The target is a bacterial DUF1272 domain-containing protein.

Target sequence: MKVLLRSKITCSECGHQKEEEMPTNACQFFYYCESCGMLLRPKAGDCCVFCSYGSVPCPPVQQGSCAC

Starting binder sequence: GKLMSVNEFASLAFEAVEKFADVLNLLIIKESEDTLTIKATARRGDRLMIFTFLGVLDKNGRVEMDPKATRRAFEKYSEDKEIAKKVMRALGI

Co-folded model of the target and the binder:
Amino acid sequence: MKVLLRSKITCSECGHQKEEEMPTNACQFFYYCESCGMLLRPKAGDCCVFCSYGSVPCPPVQQGSCAC
Amino acid sequence: GKLMSVNEFASLAFEAVEKFADVLNLLIIKESEDTLTIKATARRGDRLMIFTFLGVLDKNGRVEMDPKATRRAFEKYSEDKEIAKKVMRALGI
């Protein structure tokens, strides 16, 4: 099963989109929008910004090894 | 220790570090079925620091910080001992 390592993250404040390479073995808890400077935090129930705001879930979630 | 969600543990770690340094990144790593680390990368001036918090996971996805292991990780990691001491004091460890 192939793990997707790139995700298009959308800023919840300004709508700016950027494709990012996700950490392979970690959930990323914070993301600073390069356009408006907003600090994105995961939504309730998530522990990764890519799960909350990205086009694909983070690698640990894809692999079923997520702590959250 | 206090049993909490992983999101709450990550927020607690962020809040403890941000009092003393600019948090640049915060990663949550599941080390085993029952252990988790949080690695906060922070900066103060020209100095980069990494703070490692250790937690024990239960079967329901809840976590409790391991104060002895976290203190040990902070002491082993010595880029700025004074900031590390302040963060530990803010955590009560």
């Amino acid at each position: 099963m192939k793990v997707l390592l790139r995700s298009k993250i959308t800023c919840s404040e300004c709508g700016h989109q950027k494709e990012e390479e996700m950490p392979t073995n970690a959930c990323q808890f914070f993301y600073y929008c390069e356009s408006c400077g907003m600090l994105l935090r995961p939504k309730a129930g998530d522990c990764c910004v890519f799960c909350s705001y990205g086009s694909v879930p983070c690698p640990p979630v894809q692999q079923g090894s997520c702590a959250c | 220790g206090k049993l909490m969600s992983v999101n709450e543990f990550a927020s607690l770690a962020f809040e403890a570090v941000e009092k003393f340094a600019d948090v640049l990144n915060l990663l949550i790593i599941k080390e085993s079925e029952d252990t988790l680390t949080i690695k906060a990368t922070a900066r103060r001036g020209d100095r980069l620091m990494i703070f490692t918090f250790l937690g024990v996971l239960d079967k329901n996805g809840r976590v409790e910080m391991d104060p002895k292991a976290t203190r040990r990780a902070f002491e082993k990691y010595s880029e700025d001992k004074e900031i590390a001491k302040k963060v530990m004091r803010a955590l009560g460890i």

Nothing here is measured in a lab: every structure and outcome is a computed prediction.

## Candidate 1

Q: In the binder's first helix, F14 rests against target F30 and R41. Does F14Q strengthen the hold?

A: No, predicted binding gets weaker. Glutamine still touches F30 and hydrogen-bonds to R41, but that probably cannot replace an aromatic ring's packing.

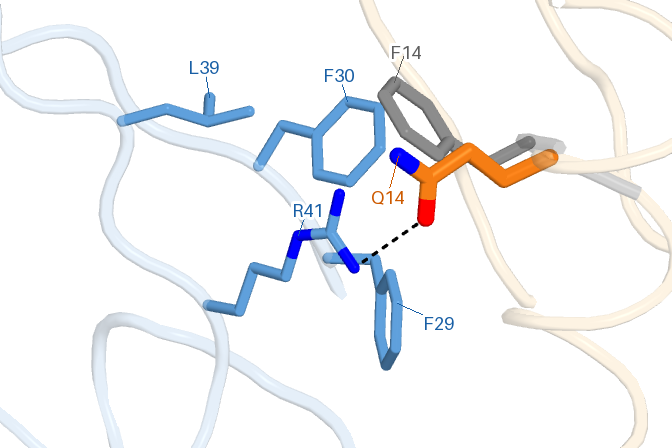
F14Q near target F29, F30 and R41, with the old side chain gray, the new one orange and target residues blue. These views use one predicted model apiece and draw its polar contacts as dashes; a bond that most other predictions lack is treated as absent in the text.

## Candidate 2

Q: In the binder's first strand, L26 pairs backbones with target F29 and packs against F29 and F30; loop residue D34 has no steady contact. Does L26M+D34T leave affinity intact?

A: Yes, predicted affinity is about the same, and the parent stays. Methionine, similarly hydrophobic, keeps leucine's contacts, while T34 finds no lasting partner.

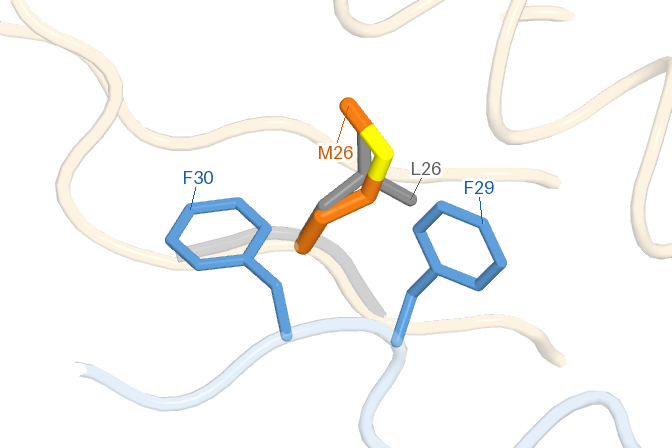
L26M beside target F29 and F30.

## Candidate 3

Q: Helix residue E15 has no steady contact, and strand residue N25 grazes target Q28 and F30. Judge E15D+N25Q: does binding drop?

A: No, modelled binding climbs, making this the parent. D15 forms a salt bridge with target R41, while Q25 only brushes F30. The charge pairing may help, but neither mutation is tested alone.

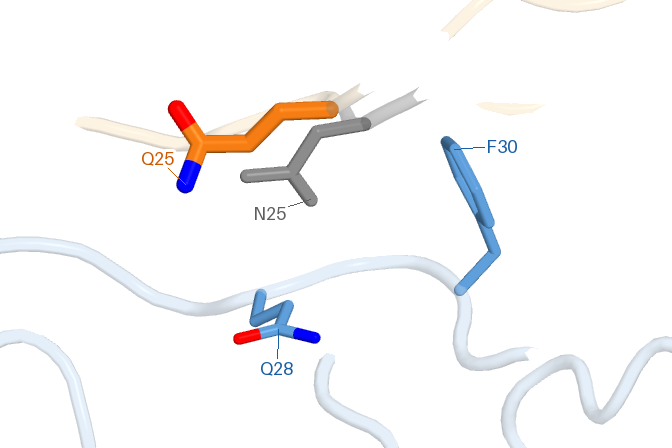
N25Q beside target Q28 and F30.

## Candidate 4

Q: Strand residue I29 touches target A26. Could you tell me whether I29Y tends to improve or spoil binding?

A: It improves predicted binding and is carried forward. Tyrosine reaches target N25 as well as A26, so its larger ring plausibly covers more of that loop.

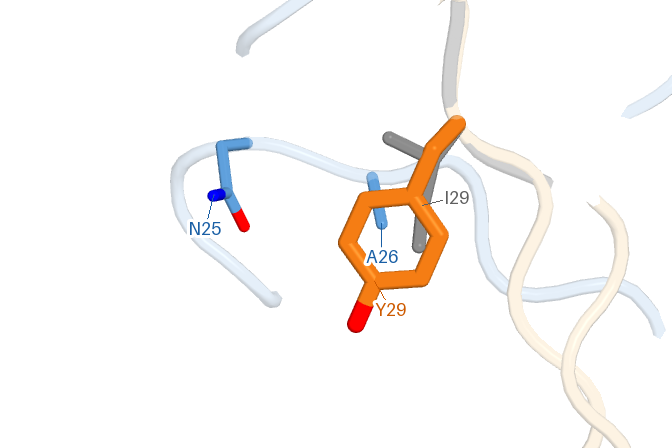
I29Y beside target N25 and A26.

## Candidate 5

Q: Binder L26 lies against target F29 and F30. Does L26W strengthen the hold?

A: No, predicted binding gets much weaker. Tryptophan keeps those contacts, but binder V6, I28 and Y29 lose target A67, C47 and N25, respectively. Its bulk may shift the surrounding interface.

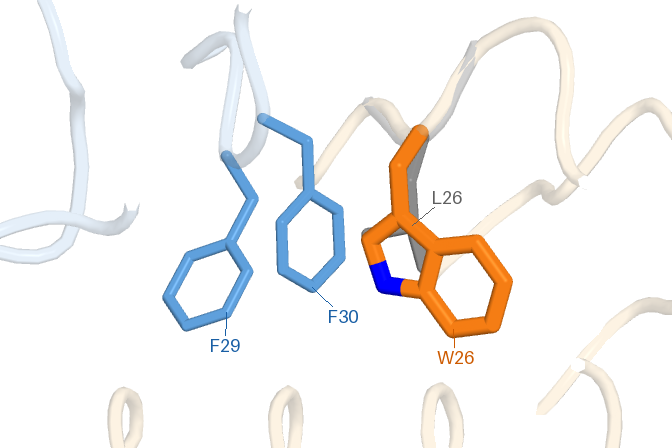
L26W beside target F29 and F30.

## Candidate 6

Q: Binder F14 touches target F30, and strand residue L27 touches target Q28. Does F14Y+L27V leave affinity intact?

A: No, predicted affinity drops sharply. Tyrosine adds target L39 and R41, but valine merely grazes target A26, C27 and Q28. Either the added hydroxyl or the shorter strand side chain could be responsible.

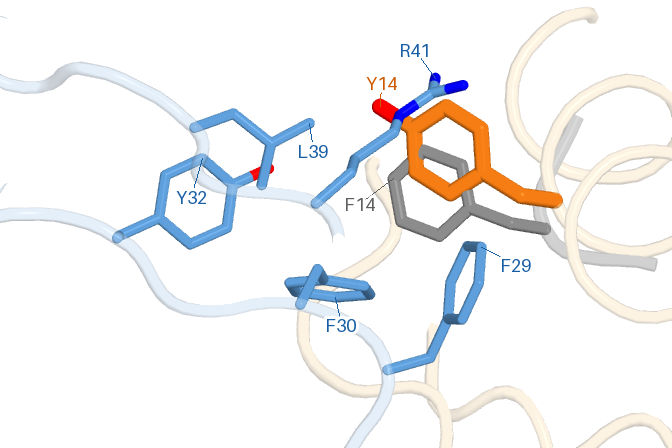
F14Y amid target F29, F30, L39 and R41.

## Candidate 7

Q: Helix residue S11 hydrogen-bonds to target R41, and binder L27 meets target Q28. Judge S11Y+L27M: does binding drop?

A: Yes, modelled binding drops steeply. Y11 lies against target F29 and R41, and M27 adds target P23 and A26. However, the serine's hydrogen bond and binder D15's salt bridge disappear, perhaps through crowding near R41.

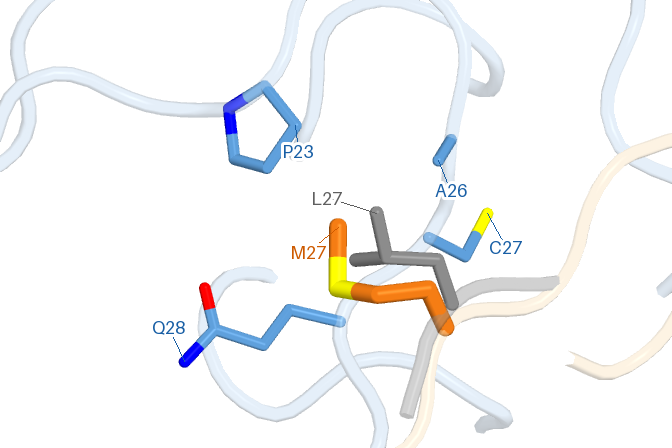
L27M beside target P23, A26 and Q28.

## Candidate 8

Q: Helix residue A10 touches target F29; strand residue I28 pairs backbones with target C27 and packs against F29 and C47. Would you say A10R+I28Q improves or spoils binding?

A: It badly spoils predicted binding, and the binder cannot be placed reliably. Two polar side chains probably suit this hydrophobic patch poorly, though their effects are inseparable here.

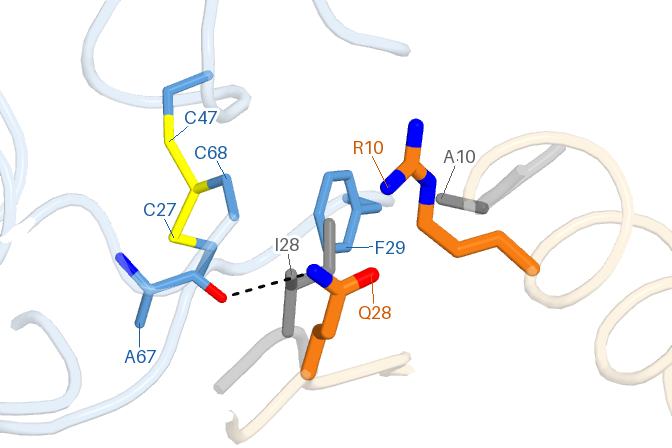
A10R+I28Q near target C27, F29 and C47.

## Candidate 9

Q: Binder S11 hydrogen-bonds to target R41, and binder Q25 skims target F30. Does S11Q+Q25V strengthen the hold?

A: No, predicted binding is far weaker, with no trustworthy bound arrangement. Glutamine may be too long for serine's place, but valine could also contribute.

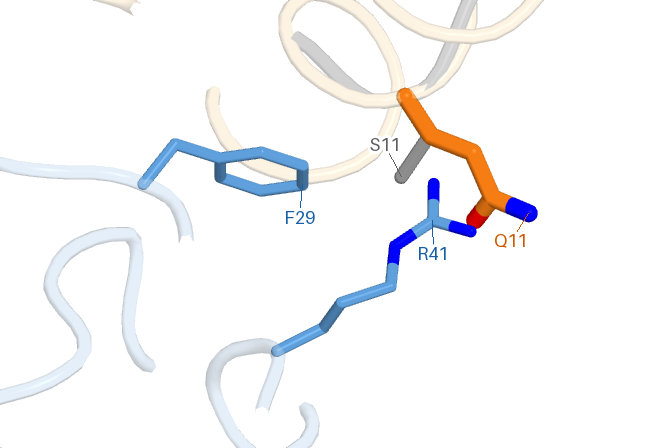
S11Q, laid onto the parent's pose, near target F29 and R41.

## Candidate 10

Q: Helix residue N7 hydrogen-bonds to target D46's backbone, and binder L26 sits against target F29 and F30. Does N7K+L26N leave affinity intact?

A: No, predicted affinity plunges. K7 touches F29 and bonds to the backbones of target K43 and D46. N26 keeps its backbone pairing but stops packing against F29, a plausible cost of turning polar, though lysine may share the blame.

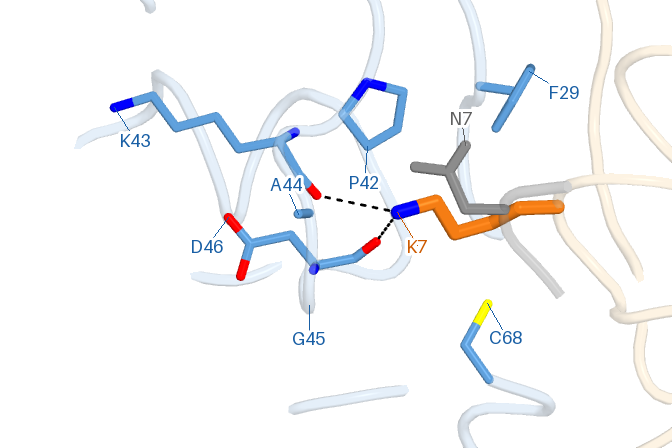
N7K near target F29, K43 and D46.

## Candidate 11

Q: Binder S11 offers its hydroxyl to target R41. Judge S11D: does binding drop?

A: Yes, modelled binding drops. Aspartate gains a salt bridge with R41 and touches target F29, while binder L57 loses target A67. Even with a complementary charge, a larger side chain seems to fit less well than serine.

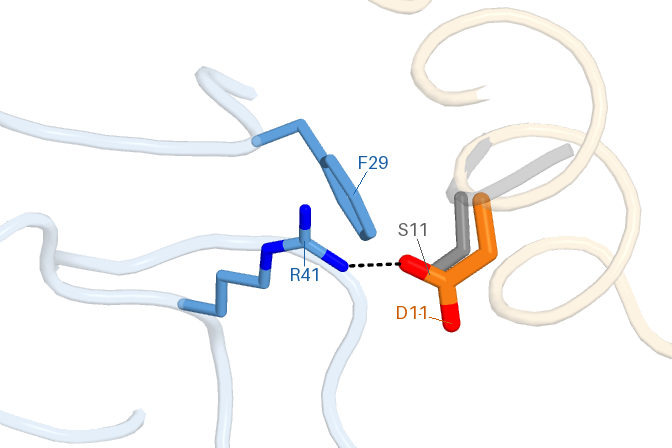
S11D beside target F29 and R41.

## Candidate 12

Q: Binder L26 nestles against target F29 and F30. Can you tell me whether L26E improves or spoils binding?

A: It severely spoils predicted binding, leaving the binder's placement uncertain. Burying a negative charge against two phenylalanines is probably costly.

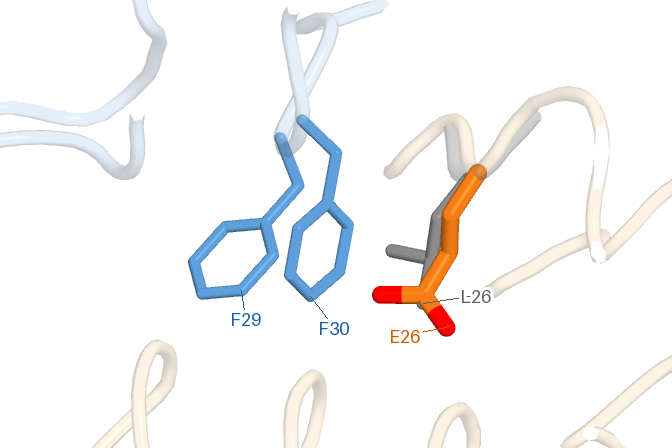
L26E near target F29 and F30.

## Candidate 13

Q: In the binder's strand, V23 touches target F30 and K30 touches target A67. Does V23L+K30R strengthen the hold?

A: Yes, it strengthens predicted binding and becomes the parent. L23 still meets F30, while R30 keeps A67 and hydrogen-bonds to target C66's backbone. That bond, leucine's extra bulk or both may help.

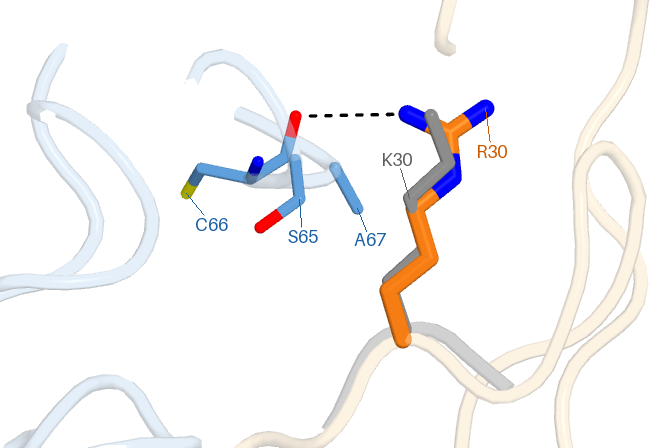
K30R beside target S65, C66 and A67.

## Candidate 14

Q: Binder A10 touches target F29, and binder F14 now spans target F29, F30 and R41. Does A10R+F14L leave affinity intact?

A: No, predicted affinity falls a long way. R10 keeps F29 and bonds to target C47's backbone, but L14 misses R41, and binder N7 loses its contacts. Crowding by arginine and the missing ring are both plausible causes.

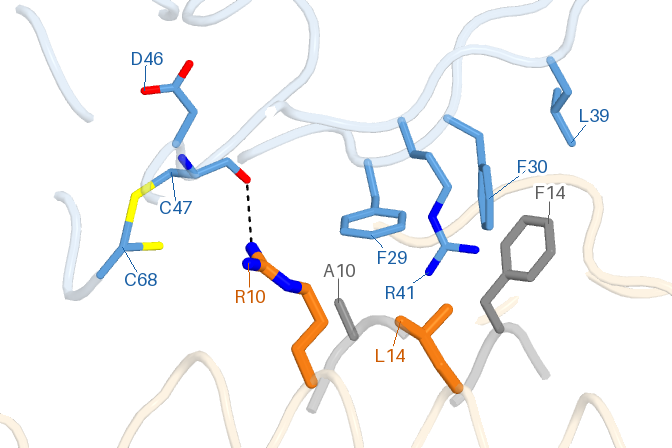
A10R+F14L amid target F29, F30, R41 and C47.

## Candidate 15

Q: Binder L23 meets target F30, and binder Y29 covers target N25 and A26. Judge L23V+Y29I: does binding drop?

A: Yes, modelled binding drops. V23 keeps F30, but I29 reaches only A26, and binder F14 loses target F29. Both side chains shrink, so reduced packing is a likely explanation.

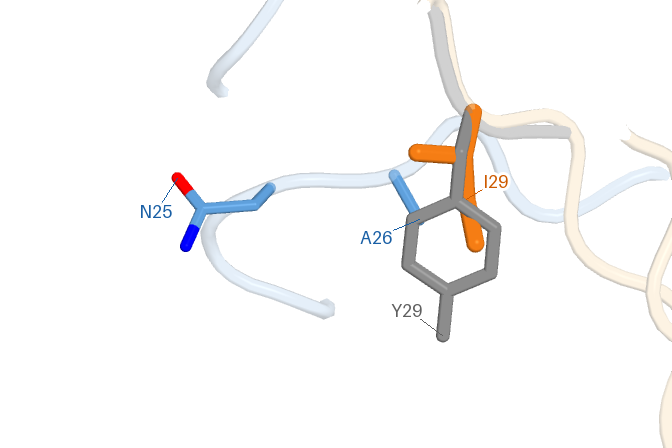
Y29I beside target N25 and A26.

## Candidate 16

Q: Binder S11 bonds to target R41, and binder Y29 lies on target N25 and A26. Do you expect S11L+Y29L to improve or spoil binding?

A: It greatly spoils predicted binding. L11 packs against target F29 and F30 but cannot hydrogen-bond to R41, and L29 loses target N25. As every replacement of S11 appears in a weaker candidate, that position may have little spare room.

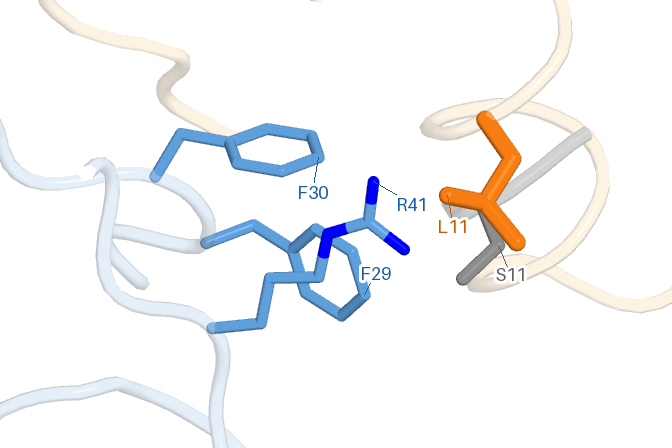
S11L near target F29, F30 and R41.

## Candidate 17

Q: Binder L26 contacts target F29 and F30, and binder Y29 contacts target N25 and A26. Does L26M+Y29I strengthen the hold?

A: No, predicted binding stays roughly where it was, and the parent is kept. M26 preserves its contacts, while I29 loses target N25. Tyrosine's advantage evidently depends on context, and the contacts do not explain why.

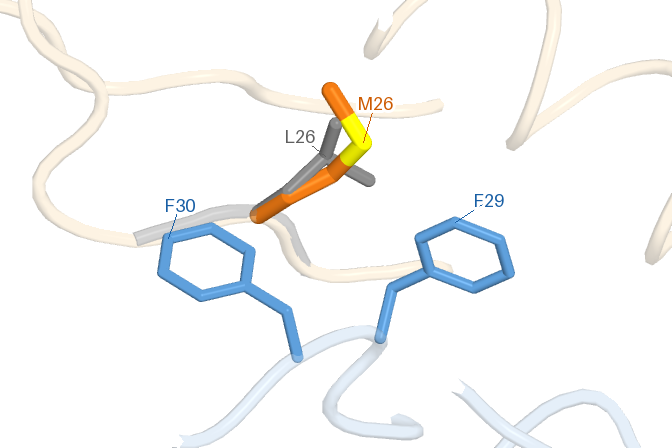
L26M beside target F29 and F30.

## Candidate 18

Q: In the current parent, F14 touches target F29, F30 and R41, and L27 touches target A26 and Q28. Does F14Y+L27V leave affinity intact?

A: No, predicted affinity again drops sharply, this time without a dependable bound structure. The pair suits neither parent, but which mutation matters remains unknown.

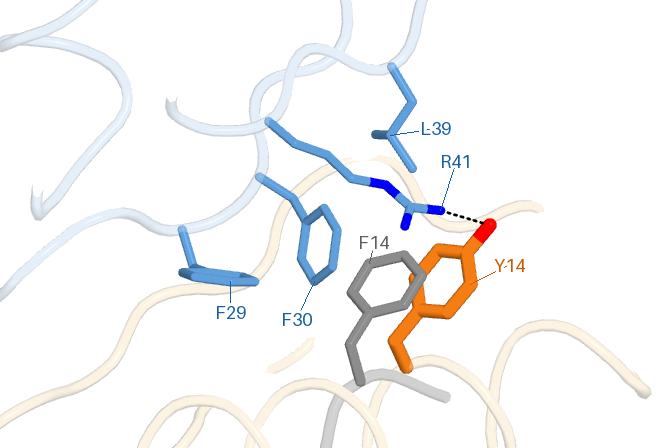
F14Y near target F29, F30, L39 and R41.

## What this target wants

Candidate 13 is the best overall. It carries E15D+V23L+N25Q+I29Y+K30R and is predicted to bind far better than the start, with a confidently modelled interface.

Final binder sequence: GKLMSVNEFASLAFDAVEKFADLLQLLIYRESEDTLTIKATARRGDRLMIFTFLGVLDKNGRVEMDPKATRRAFEKYSEDKEIAKKVMRALGI

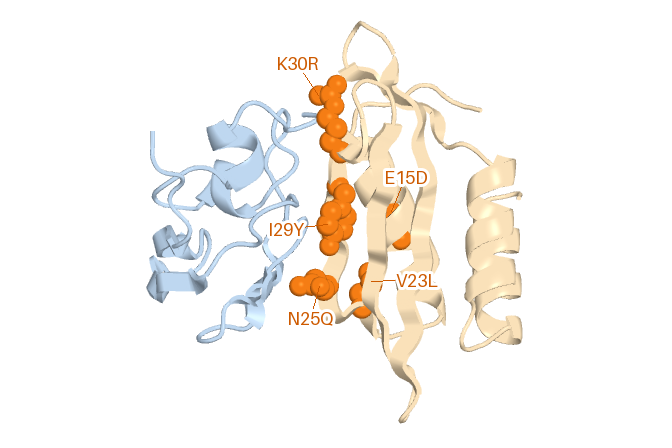
The final complex, with the target pale blue, the binder pale orange and side chains that differ from the start as orange spheres.

The predictions favor a binder strand that pairs backbones with target F29 and C27, through L26 and I28, and a hydrophobic cover for target F29 and F30. That cover includes phenylalanine at binder position 14, leucine or methionine at 26, and A10, L23 and I28.

Around it, they favor a small serine at 11 bonding to target R41, N7 bonding to target D46's backbone, and V6 against target C47 and A67. Along the strand, they favor L27 against target A26 and Q28, arginine at 30 reaching target C66, and, depending on context, tyrosine at 29. Binder D15 arrives with an improvement, but its salt bridge is absent from the final interface.

The predictions disfavor charge or tryptophan at 26, glutamine at 14 and larger side chains at 11; arginine at 10 is suspect, though never tested alone. Extra contacts repeatedly accompany weaker predicted binding, so a close fit around target F29 and F30 appears to matter more than reaching additional residues.